Biochemist: The site on this bacterial TRCF domain-containing protein is largely helical, with aliphatic side chains lying among acidic and polar ones. How does a nanobody cover the greasy parts without stranding groups that would rather hydrogen-bond to water?

The target is: VQRDKSECLINLRVDAYIPETYIADGPGRIEAYKRIAAIQTPEDAADVLDELIDRYGDPPPSVSDLVNVSLARVQA

The starting nanobody is: QVQLQESGGGLVQPGGSLRLSCAASGSDFSTIFSGWYRQVPGKERELVATIYSSGNTSFADSARGRFTISRGNAKNTVYLQMNNLKPEDTAVYYCWSIIRTRSVEVTWGQGTQVTVSS

The predicted pose of the binder on its target:
């Protein structure tokens, strides 16, 4: 299937995202998504998490799950 | 300082099963992310499986369907259940964890040998 965006919306229960309550600044959230998407190793993931905690505090589970998804994609 | 201790490796016949354990110890830490790498002689290391604190898991294609990863009740021990083992699964298996103390760091176990041979 190509671009059935309705299936993505049906799966709104995916817990891997950066909420505005964690990073309110739109450009900041975009940059964080880019940084997470660039993860290739556990060391990369640790560096990203360390930077996020330093800037924004303890991440909620949805951010942590986003990191897990990113690391999993590298190994596939 | 957090230390990881692996156990459960060994020699097994093809088609057999092994359960690897990775126990984290130390003071004032929490585990964010854990997983297993393996290194097959003559090849680059390979990420085998991951588990996050939320319980979400991922697997390499070579392990999917045969291996499972889980966390103990206290969440300081991670298990890799390996079923239907094949000679190509022979490797040193390294546990790793992303640990939060004052900062976020990766720590690695010393490795445990898994040998699948008839």
């Amino acid at each position: 299937v190509q671009r059935d965006k309705s299936e993505c919306l049906i799966n709104l229960r995916v817990d891997a995202y950066i909420p505005e309550t964690y990073i309110a600044d739109g450009p900041g959230r975009i940059e964080a998504y880019k940084r997470i998407a660039a993860i290739q190793t556990p060391e990369d993931a640790a560096d990203v998490l360390d930077e996020l905690i330093d800037r924004y505090g303890d991440p909620p589970p949805s951010v942590s799950d986003l990191v897990n998804v990113s690391l999993a994609r590298v190994q596939a | 300082q957090v230390q990881l201790q692996e156990s459960g490796g060994g020699l097994v016949q093809p088609g057999g099963s092994l359960r690897l354990s990775c126990a984290a110890s130390g003071s004032d830490f929490s585990t964010i992310f854990s997983g297993w790498y393996r290194q097959v002689p003559g090849k680059e290391r390979e990420l085998v499986a991951t588990i996050y604190s939320s319980g979400n898991t991922s697997f390499a294609d070579s392990a999917r369907g045969r291996f499972t990863i889980s966390r103990g009740n206290a969440k300081n021990t991670v298990y890799l259940q390996m079923n239907n083992l094949k000679p190509e699964d022979t490797a040193v298996y390294y546990c790793w964890s992303i640990i939060r103390t004052r900062s976020v760091e990766v720590t690695w176990g010393q490795g445990t040998q898994v040998t699948v041979s008839s």

Structural biologist: The structures and binding changes here are all computational predictions, not observations. Each trial is compared with the template, the best design so far. Numbering is sequential along each chain, without an antibody scheme. Replacements are in the binder, and the residues they touch are the target's.

Biochemist: What does R100L do in CDR3?

Structural biologist: Arg100 lies against the target's Ile53 and forms a salt bridge with its Asp58. The variant ranks lower, with no reliable pose. Leucine cannot pair with a carboxylate, which may contribute.

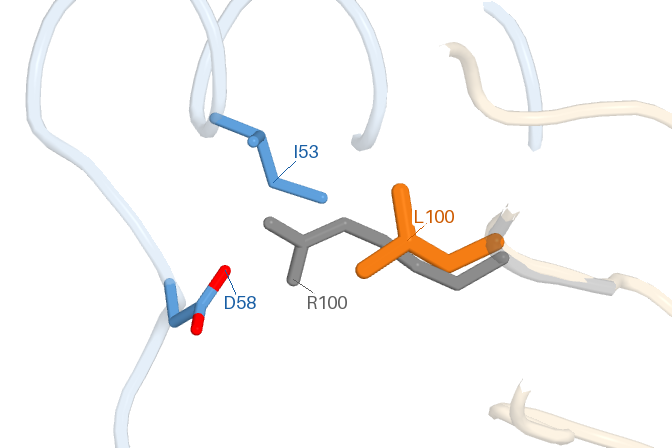
R100L beside target Ile53 and Asp58, with the old side chain gray, the new one orange and target residues blue. Only one of the repeated predictions is pictured each time, with dashes for its possible hydrogen bonds; the text follows the consensus of the predictions, so the two can differ.

Biochemist: And F33Y, in CDR1?

Structural biologist: Phe33 rests on Val67 and Asn68. The prediction is about level, so the template stays. Tyrosine adds hydrogen bonds to the target backbone at Ser64 and Asn68, but binder Trp96 loses Leu71, perhaps offsetting them.

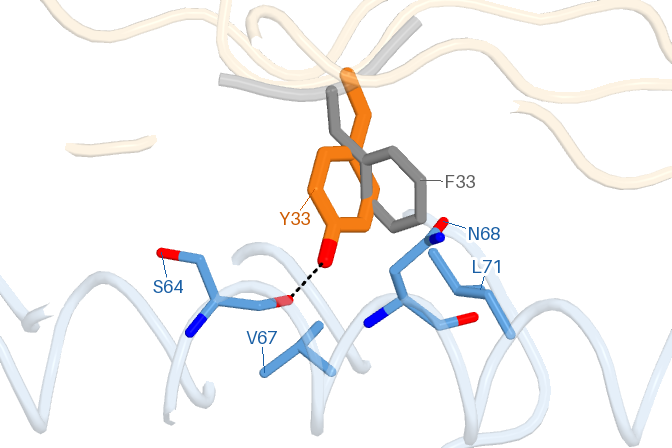
F33Y with target Ser64, Val67, Asn68 and Leu71.

Biochemist: What about Y52R in CDR2?

Structural biologist: Tyr52 hydrogen-bonds to Ser64 and touches Asn68. Arginine ranks about the same. It forms a salt bridge with Asp65, though the cost of desolvating those charges may cancel the benefit.

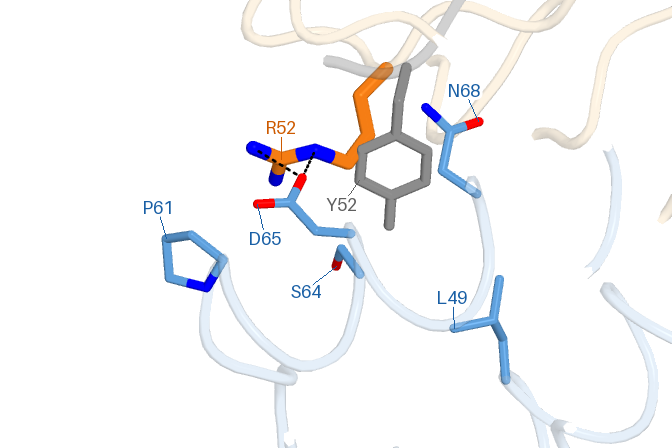
Y52R with target Ser64, Asp65 and Asn68.

Biochemist: And Y52F/S54E/I99P together?

Structural biologist: Tyr52 bonds to Ser64 and Ser54 to Asp65, while Ile99 in CDR3 has no steady partner. The combination comes out behind in the prediction and cannot be placed confidently. A lost hydroxyl, repulsion between acids or a proline-constrained loop could each be responsible.

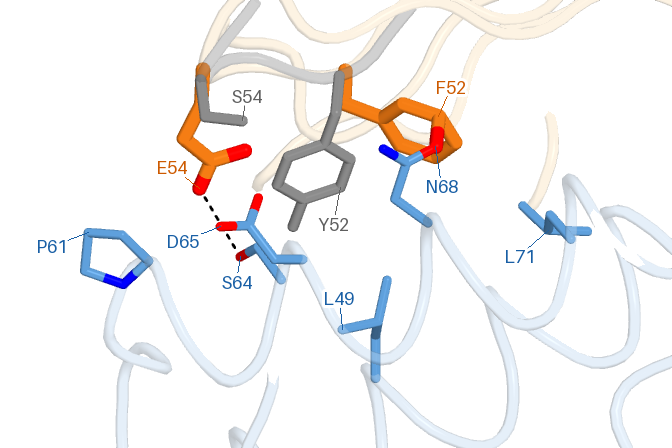
Y52F and S54E with target Ser64, Asp65 and Asn68.

Biochemist: How does F33Q/T57I/R100P fare?

Structural biologist: Phe33 covers Val67 and Asn68, Thr57 in CDR2 grazes Asn68, and Arg100 meets Ile53 and Asp58. This is predicted to bind far worse, without a dependable pose. Losing both ring and salt bridge may be costly, but the effects cannot be separated.

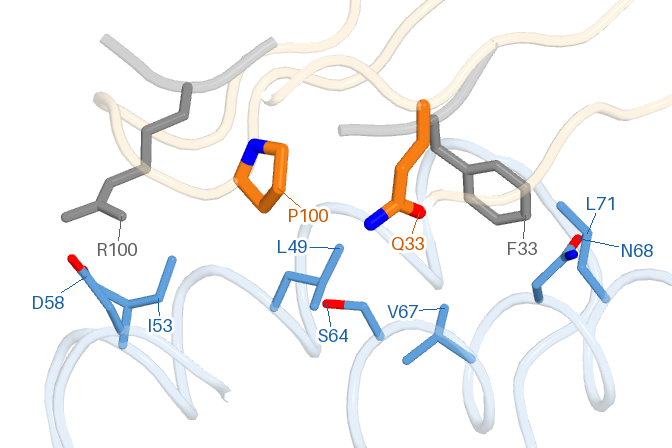
F33Q and R100P laid onto the earlier design's pose, with target Ile53, Asp58, Val67 and Asn68.

Biochemist: What happens with V104W?

Structural biologist: Val104, in CDR3, sits against Ala46, Leu49 and Asp50 on a target helix. Tryptophan underperforms in silico. No convincing pose emerges, and the indole is probably too large for that spot.

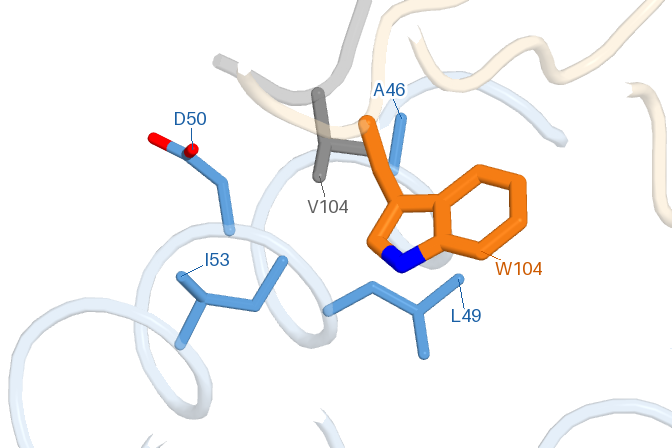
V104W with target Ala46, Leu49 and Asp50.

Biochemist: And F59T?

Structural biologist: Phe59, in CDR2, makes no lasting target contact. The ranking is essentially unchanged. Threonine makes none either, so this side chain seems peripheral.

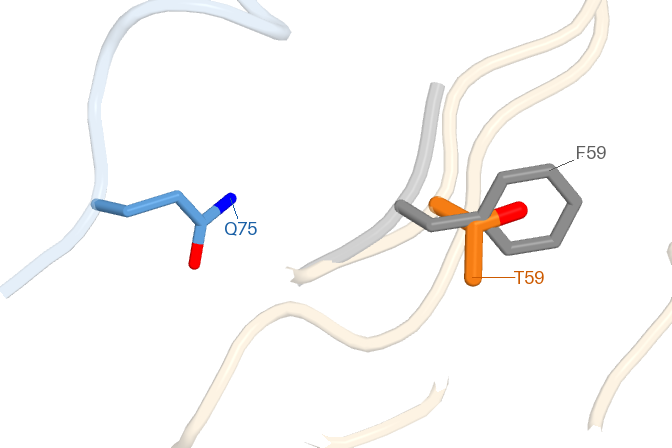
F59T with target Gln75.

Biochemist: What about V106H?

Structural biologist: Val106, in CDR3, touches Pro42 and Glu43. Predicted binding stays about the same. Histidine keeps both and hydrogen-bonds to Glu43, but the pose shifts: binder Tyr37 loses Pro42 and binder Leu47 loses Gln75, possibly an even trade.

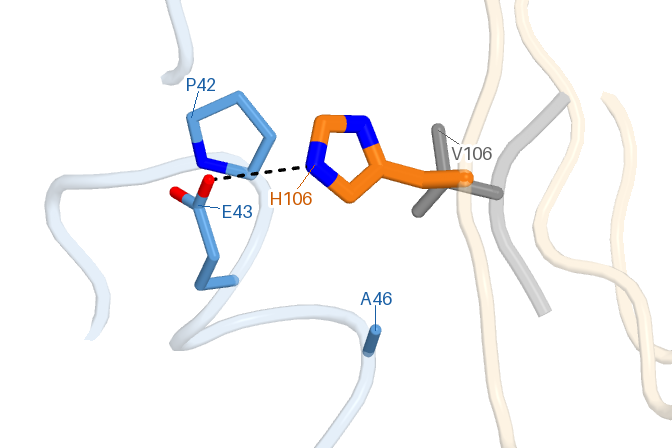
V106H with target Pro42 and Glu43.

Biochemist: And S58D, in CDR2?

Structural biologist: Ser58 only brushes Asn68 and Ala72. The variant ranks level with the template, which is still the starting design. Aspartate meets Ala72 and pairs with Arg13, while binder Trp96 loses Leu71, so gains and losses may balance.

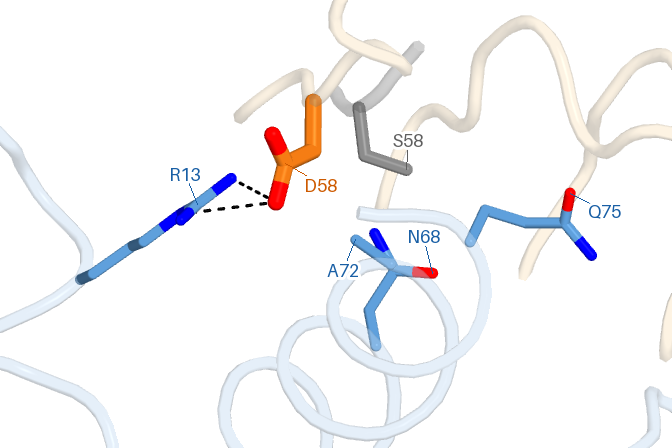
S58D with target Arg13, Asn68 and Ala72.

Biochemist: What does Y52H do?

Structural biologist: Tyr52 lies across Ser64 and Asn68, bonding to the serine. Histidine comes out far ahead in the prediction and enters the template. It keeps the Ser64 bond but leaves Asn68. Binder Trp108 gains packing against Glu43, while binder Leu47 and Trp96 lose contacts. The smaller ring may seat more easily, though the contacts don't explain so large a gain.

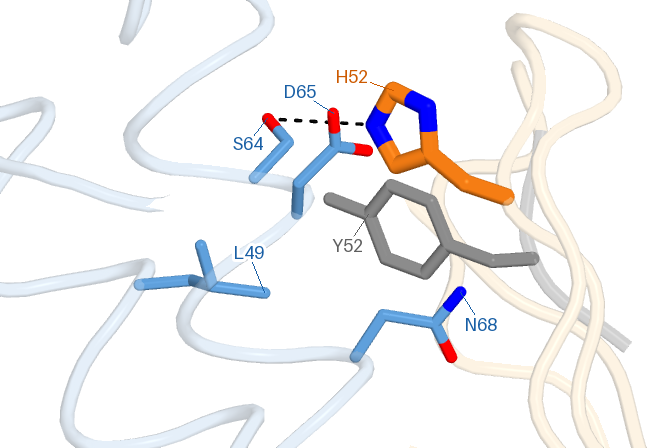
Y52H with target Ser64, Asp65 and Asn68.

Biochemist: How about S58Y?

Structural biologist: Ser58 now rests on Asn68. Tyrosine ranks about the same and is not kept. It hydrogen-bonds to Asp65 and spreads over Asn68, Val69 and Ala72, but contacts elsewhere come and go, with binder Phe33 losing Leu49. A broader footprint alone apparently isn't enough.

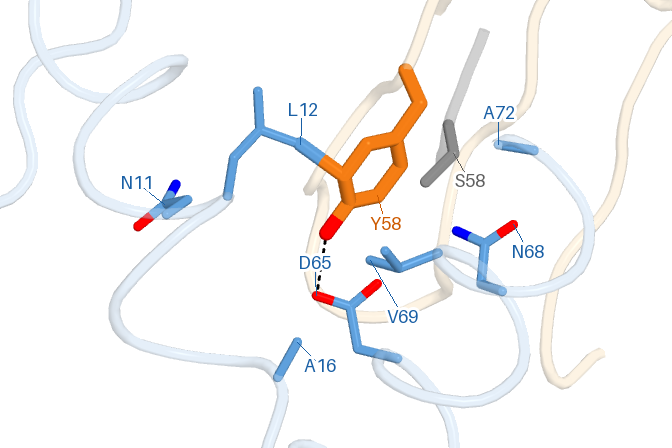
S58Y with target Asp65, Asn68, Val69 and Ala72.

Biochemist: And F33P?

Structural biologist: In this template Phe33 spans Leu49, Val67, Asn68 and Leu71. The variant is expected to be a far weaker binder, and its pose is uncertain. Proline probably leaves that mostly hydrophobic patch uncovered and may distort CDR1.

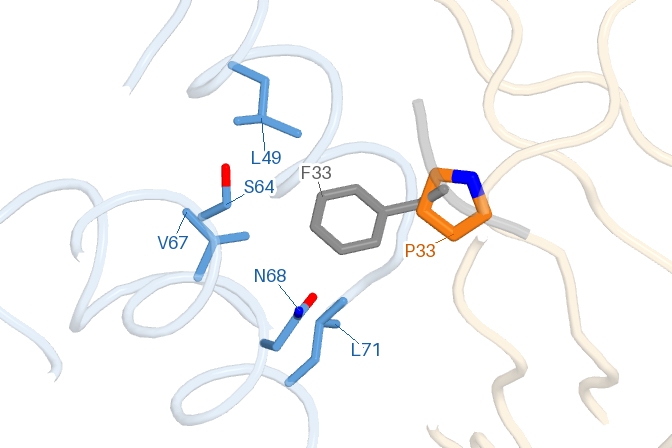
F33P with target Leu49, Val67, Asn68 and Leu71.

Biochemist: What comes of T57D/S58Y/R100K?

Structural biologist: Thr57 grazes Asn68, Ser58 rests on it, and Arg100 engages Ile53 and Asp58. The combination ranks higher and becomes the template. Asp57 stays marginal, Tyr58 bonds to Asp65 and covers Asn68, Val69 and Ala72, and Lys100 keeps Ile53 without the salt bridge. That bridge thus seems dispensable here. Since S58Y alone was neutral, no single replacement can be credited.

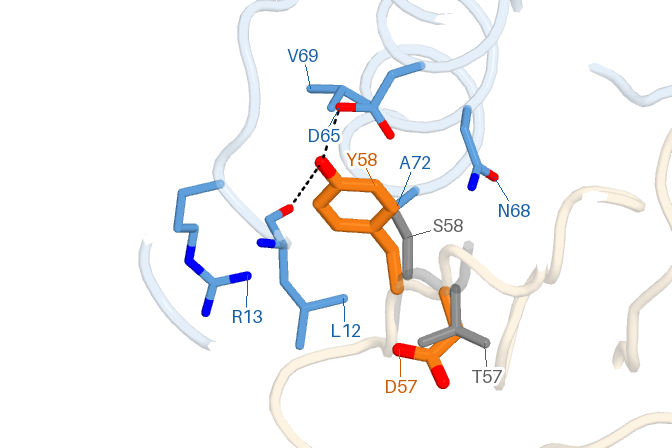
S58Y and T57D with target Asp65, Asn68, Val69 and Ala72.

Biochemist: And F33T?

Structural biologist: Phe33 now contacts Leu49, Ser64, Val67, Asn68 and Leu71. Threonine is predicted to bind worse. It retains only Asn68, and new hydrogen bonds from binder His52 and Asn56 to Asp65 apparently cannot repay the lost packing.

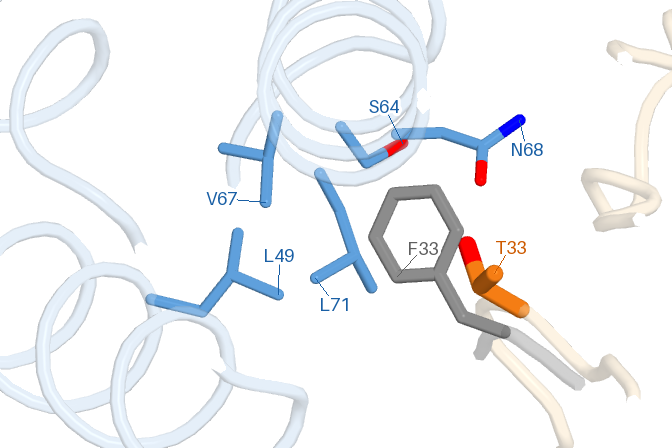
F33T with target Leu49, Ser64, Val67, Asn68 and Leu71.

Biochemist: What about K100S/V104N/V106K?

Structural biologist: Lys100 touches Ile53, Val104 lies on Ala46, Leu49 and Asp50, and Val106 meets Pro42 and Glu43. This ranks far lower, with no trustworthy pose. Together, the polar replacements probably spoil the nonpolar face that CDR3 lays along the helix.

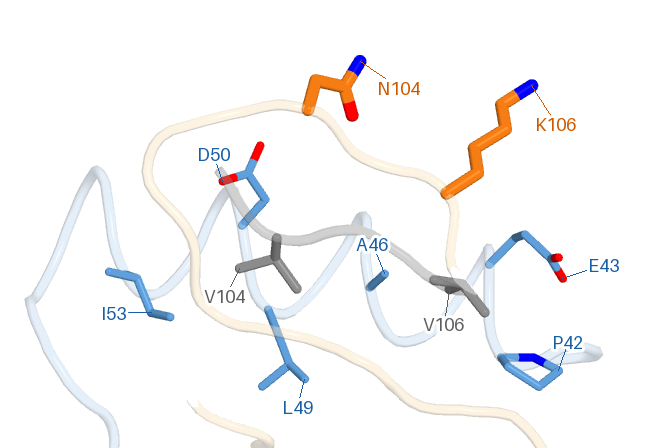
V104N and V106K laid onto the earlier design's pose, with target Pro42, Glu43, Ala46, Leu49 and Asp50.

Biochemist: And N56L/D57E/Y58K, in CDR2?

Structural biologist: Asn56 bonds to Asn68 through its own backbone, Asp57 skims Asn68, and Tyr58 bonds to Asp65 while covering the adjoining helix. The set underperforms in silico. Leu56 keeps the backbone bond and Glu57 remains marginal. Lys58 loses the Asp65 bond and puts positive charge near target Arg13, a plausible cause, though not tested alone.

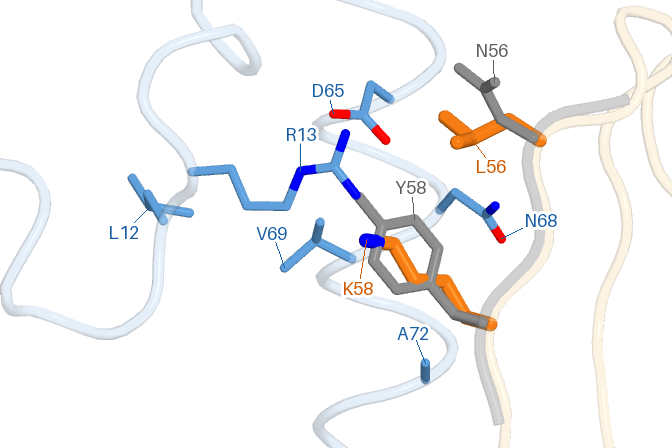
Y58K and N56L with target Arg13, Asp65 and Asn68.

Biochemist: What does F33Y do on this template?

Structural biologist: Phe33 touches Leu49, Ser64, Val67, Asn68 and Leu71. Tyrosine outperforms it in silico and is carried forward. The ring keeps the hydrophobic contacts while the hydroxyl bonds to the backbone of Ser64. This replacement was neutral earlier, so its value likely depends on the intervening changes.

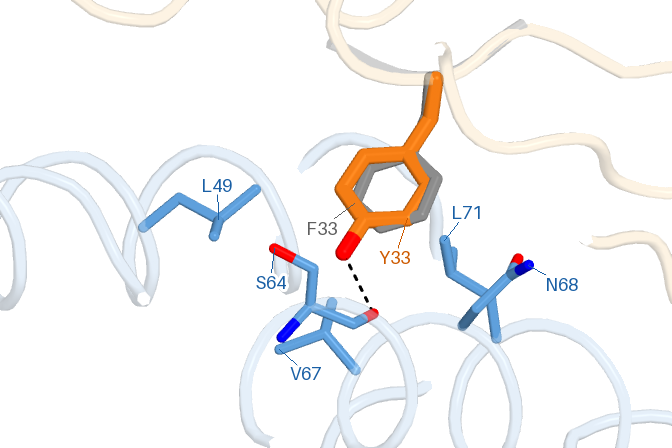
F33Y with target Leu49, Ser64, Val67, Asn68 and Leu71.

Biochemist: And H52Y?

Structural biologist: His52 sits against Ser64. Restoring tyrosine comes out far behind in the prediction. It reaches Pro61 and bonds to the backbone of Pro59, while binder Tyr33 and Thr50 lose Leu71 and binder Asn56 loses its bond to Asn68. The longer side chain seems to gain contacts at its neighbors' expense.

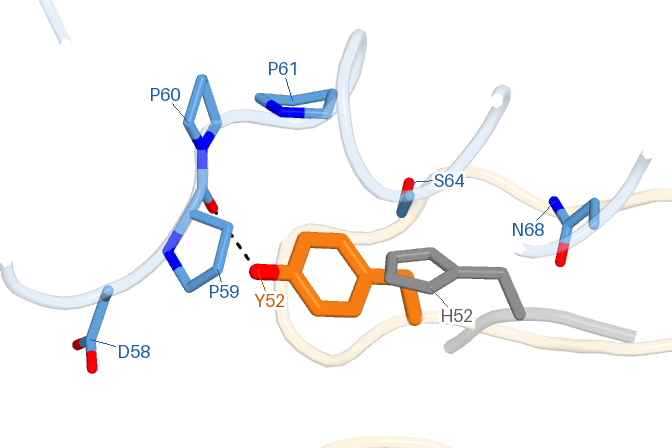
H52Y with target Pro59, Pro61, Ser64 and Asn68.

Biochemist: Which design is best overall?

Structural biologist: The one carrying F33Y/Y52H/T57D/S58Y/R100K, which is predicted to bind far better than the start and has a confidently modelled interface.

Its sequence is: QVQLQESGGGLVQPGGSLRLSCAASGSDFSTIYSGWYRQVPGKERELVATIHSSGNDYFADSARGRFTISRGNAKNTVYLQMNNLKPEDTAVYYCWSIIKTRSVEVTWGQGTQVTVSS

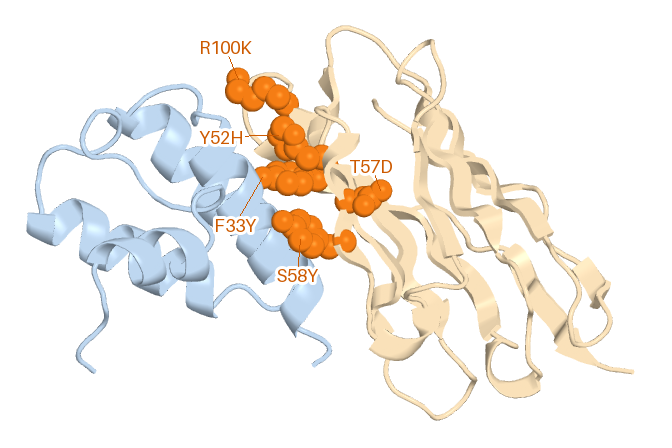
The final complex, with the target pale blue, the binder pale orange and side chains that differ from the start as orange spheres.

Biochemist: So what does this target want from a binder?

Structural biologist: The predictions favor an aromatic ring at binder position 33 over target Leu49, Val67 and Leu71, with tyrosine preferred in the final setting. At 52 they favor compact histidine against Ser64. Tyr58 suits the helix from Asp65 to Ala72, though its gain appears only alongside binder Asp57 and Lys100. In CDR3, modest nonpolar residues at 98, 104 and 106 line the helix from Pro42 to Asp50, with histidine tolerated at 106, and the binder's Tyr37, Trp96 and Trp108 gather around Pro42.

They disfavor proline or threonine at 33, a return to tyrosine at 52, leucine at 100 and great bulk at 104. Less certainly, since these came in combinations, they argue against positive charge near target Arg13 and against making both CDR3 valines polar. An added hydrogen bond or salt bridge seems worthwhile mainly when the surrounding packing survives.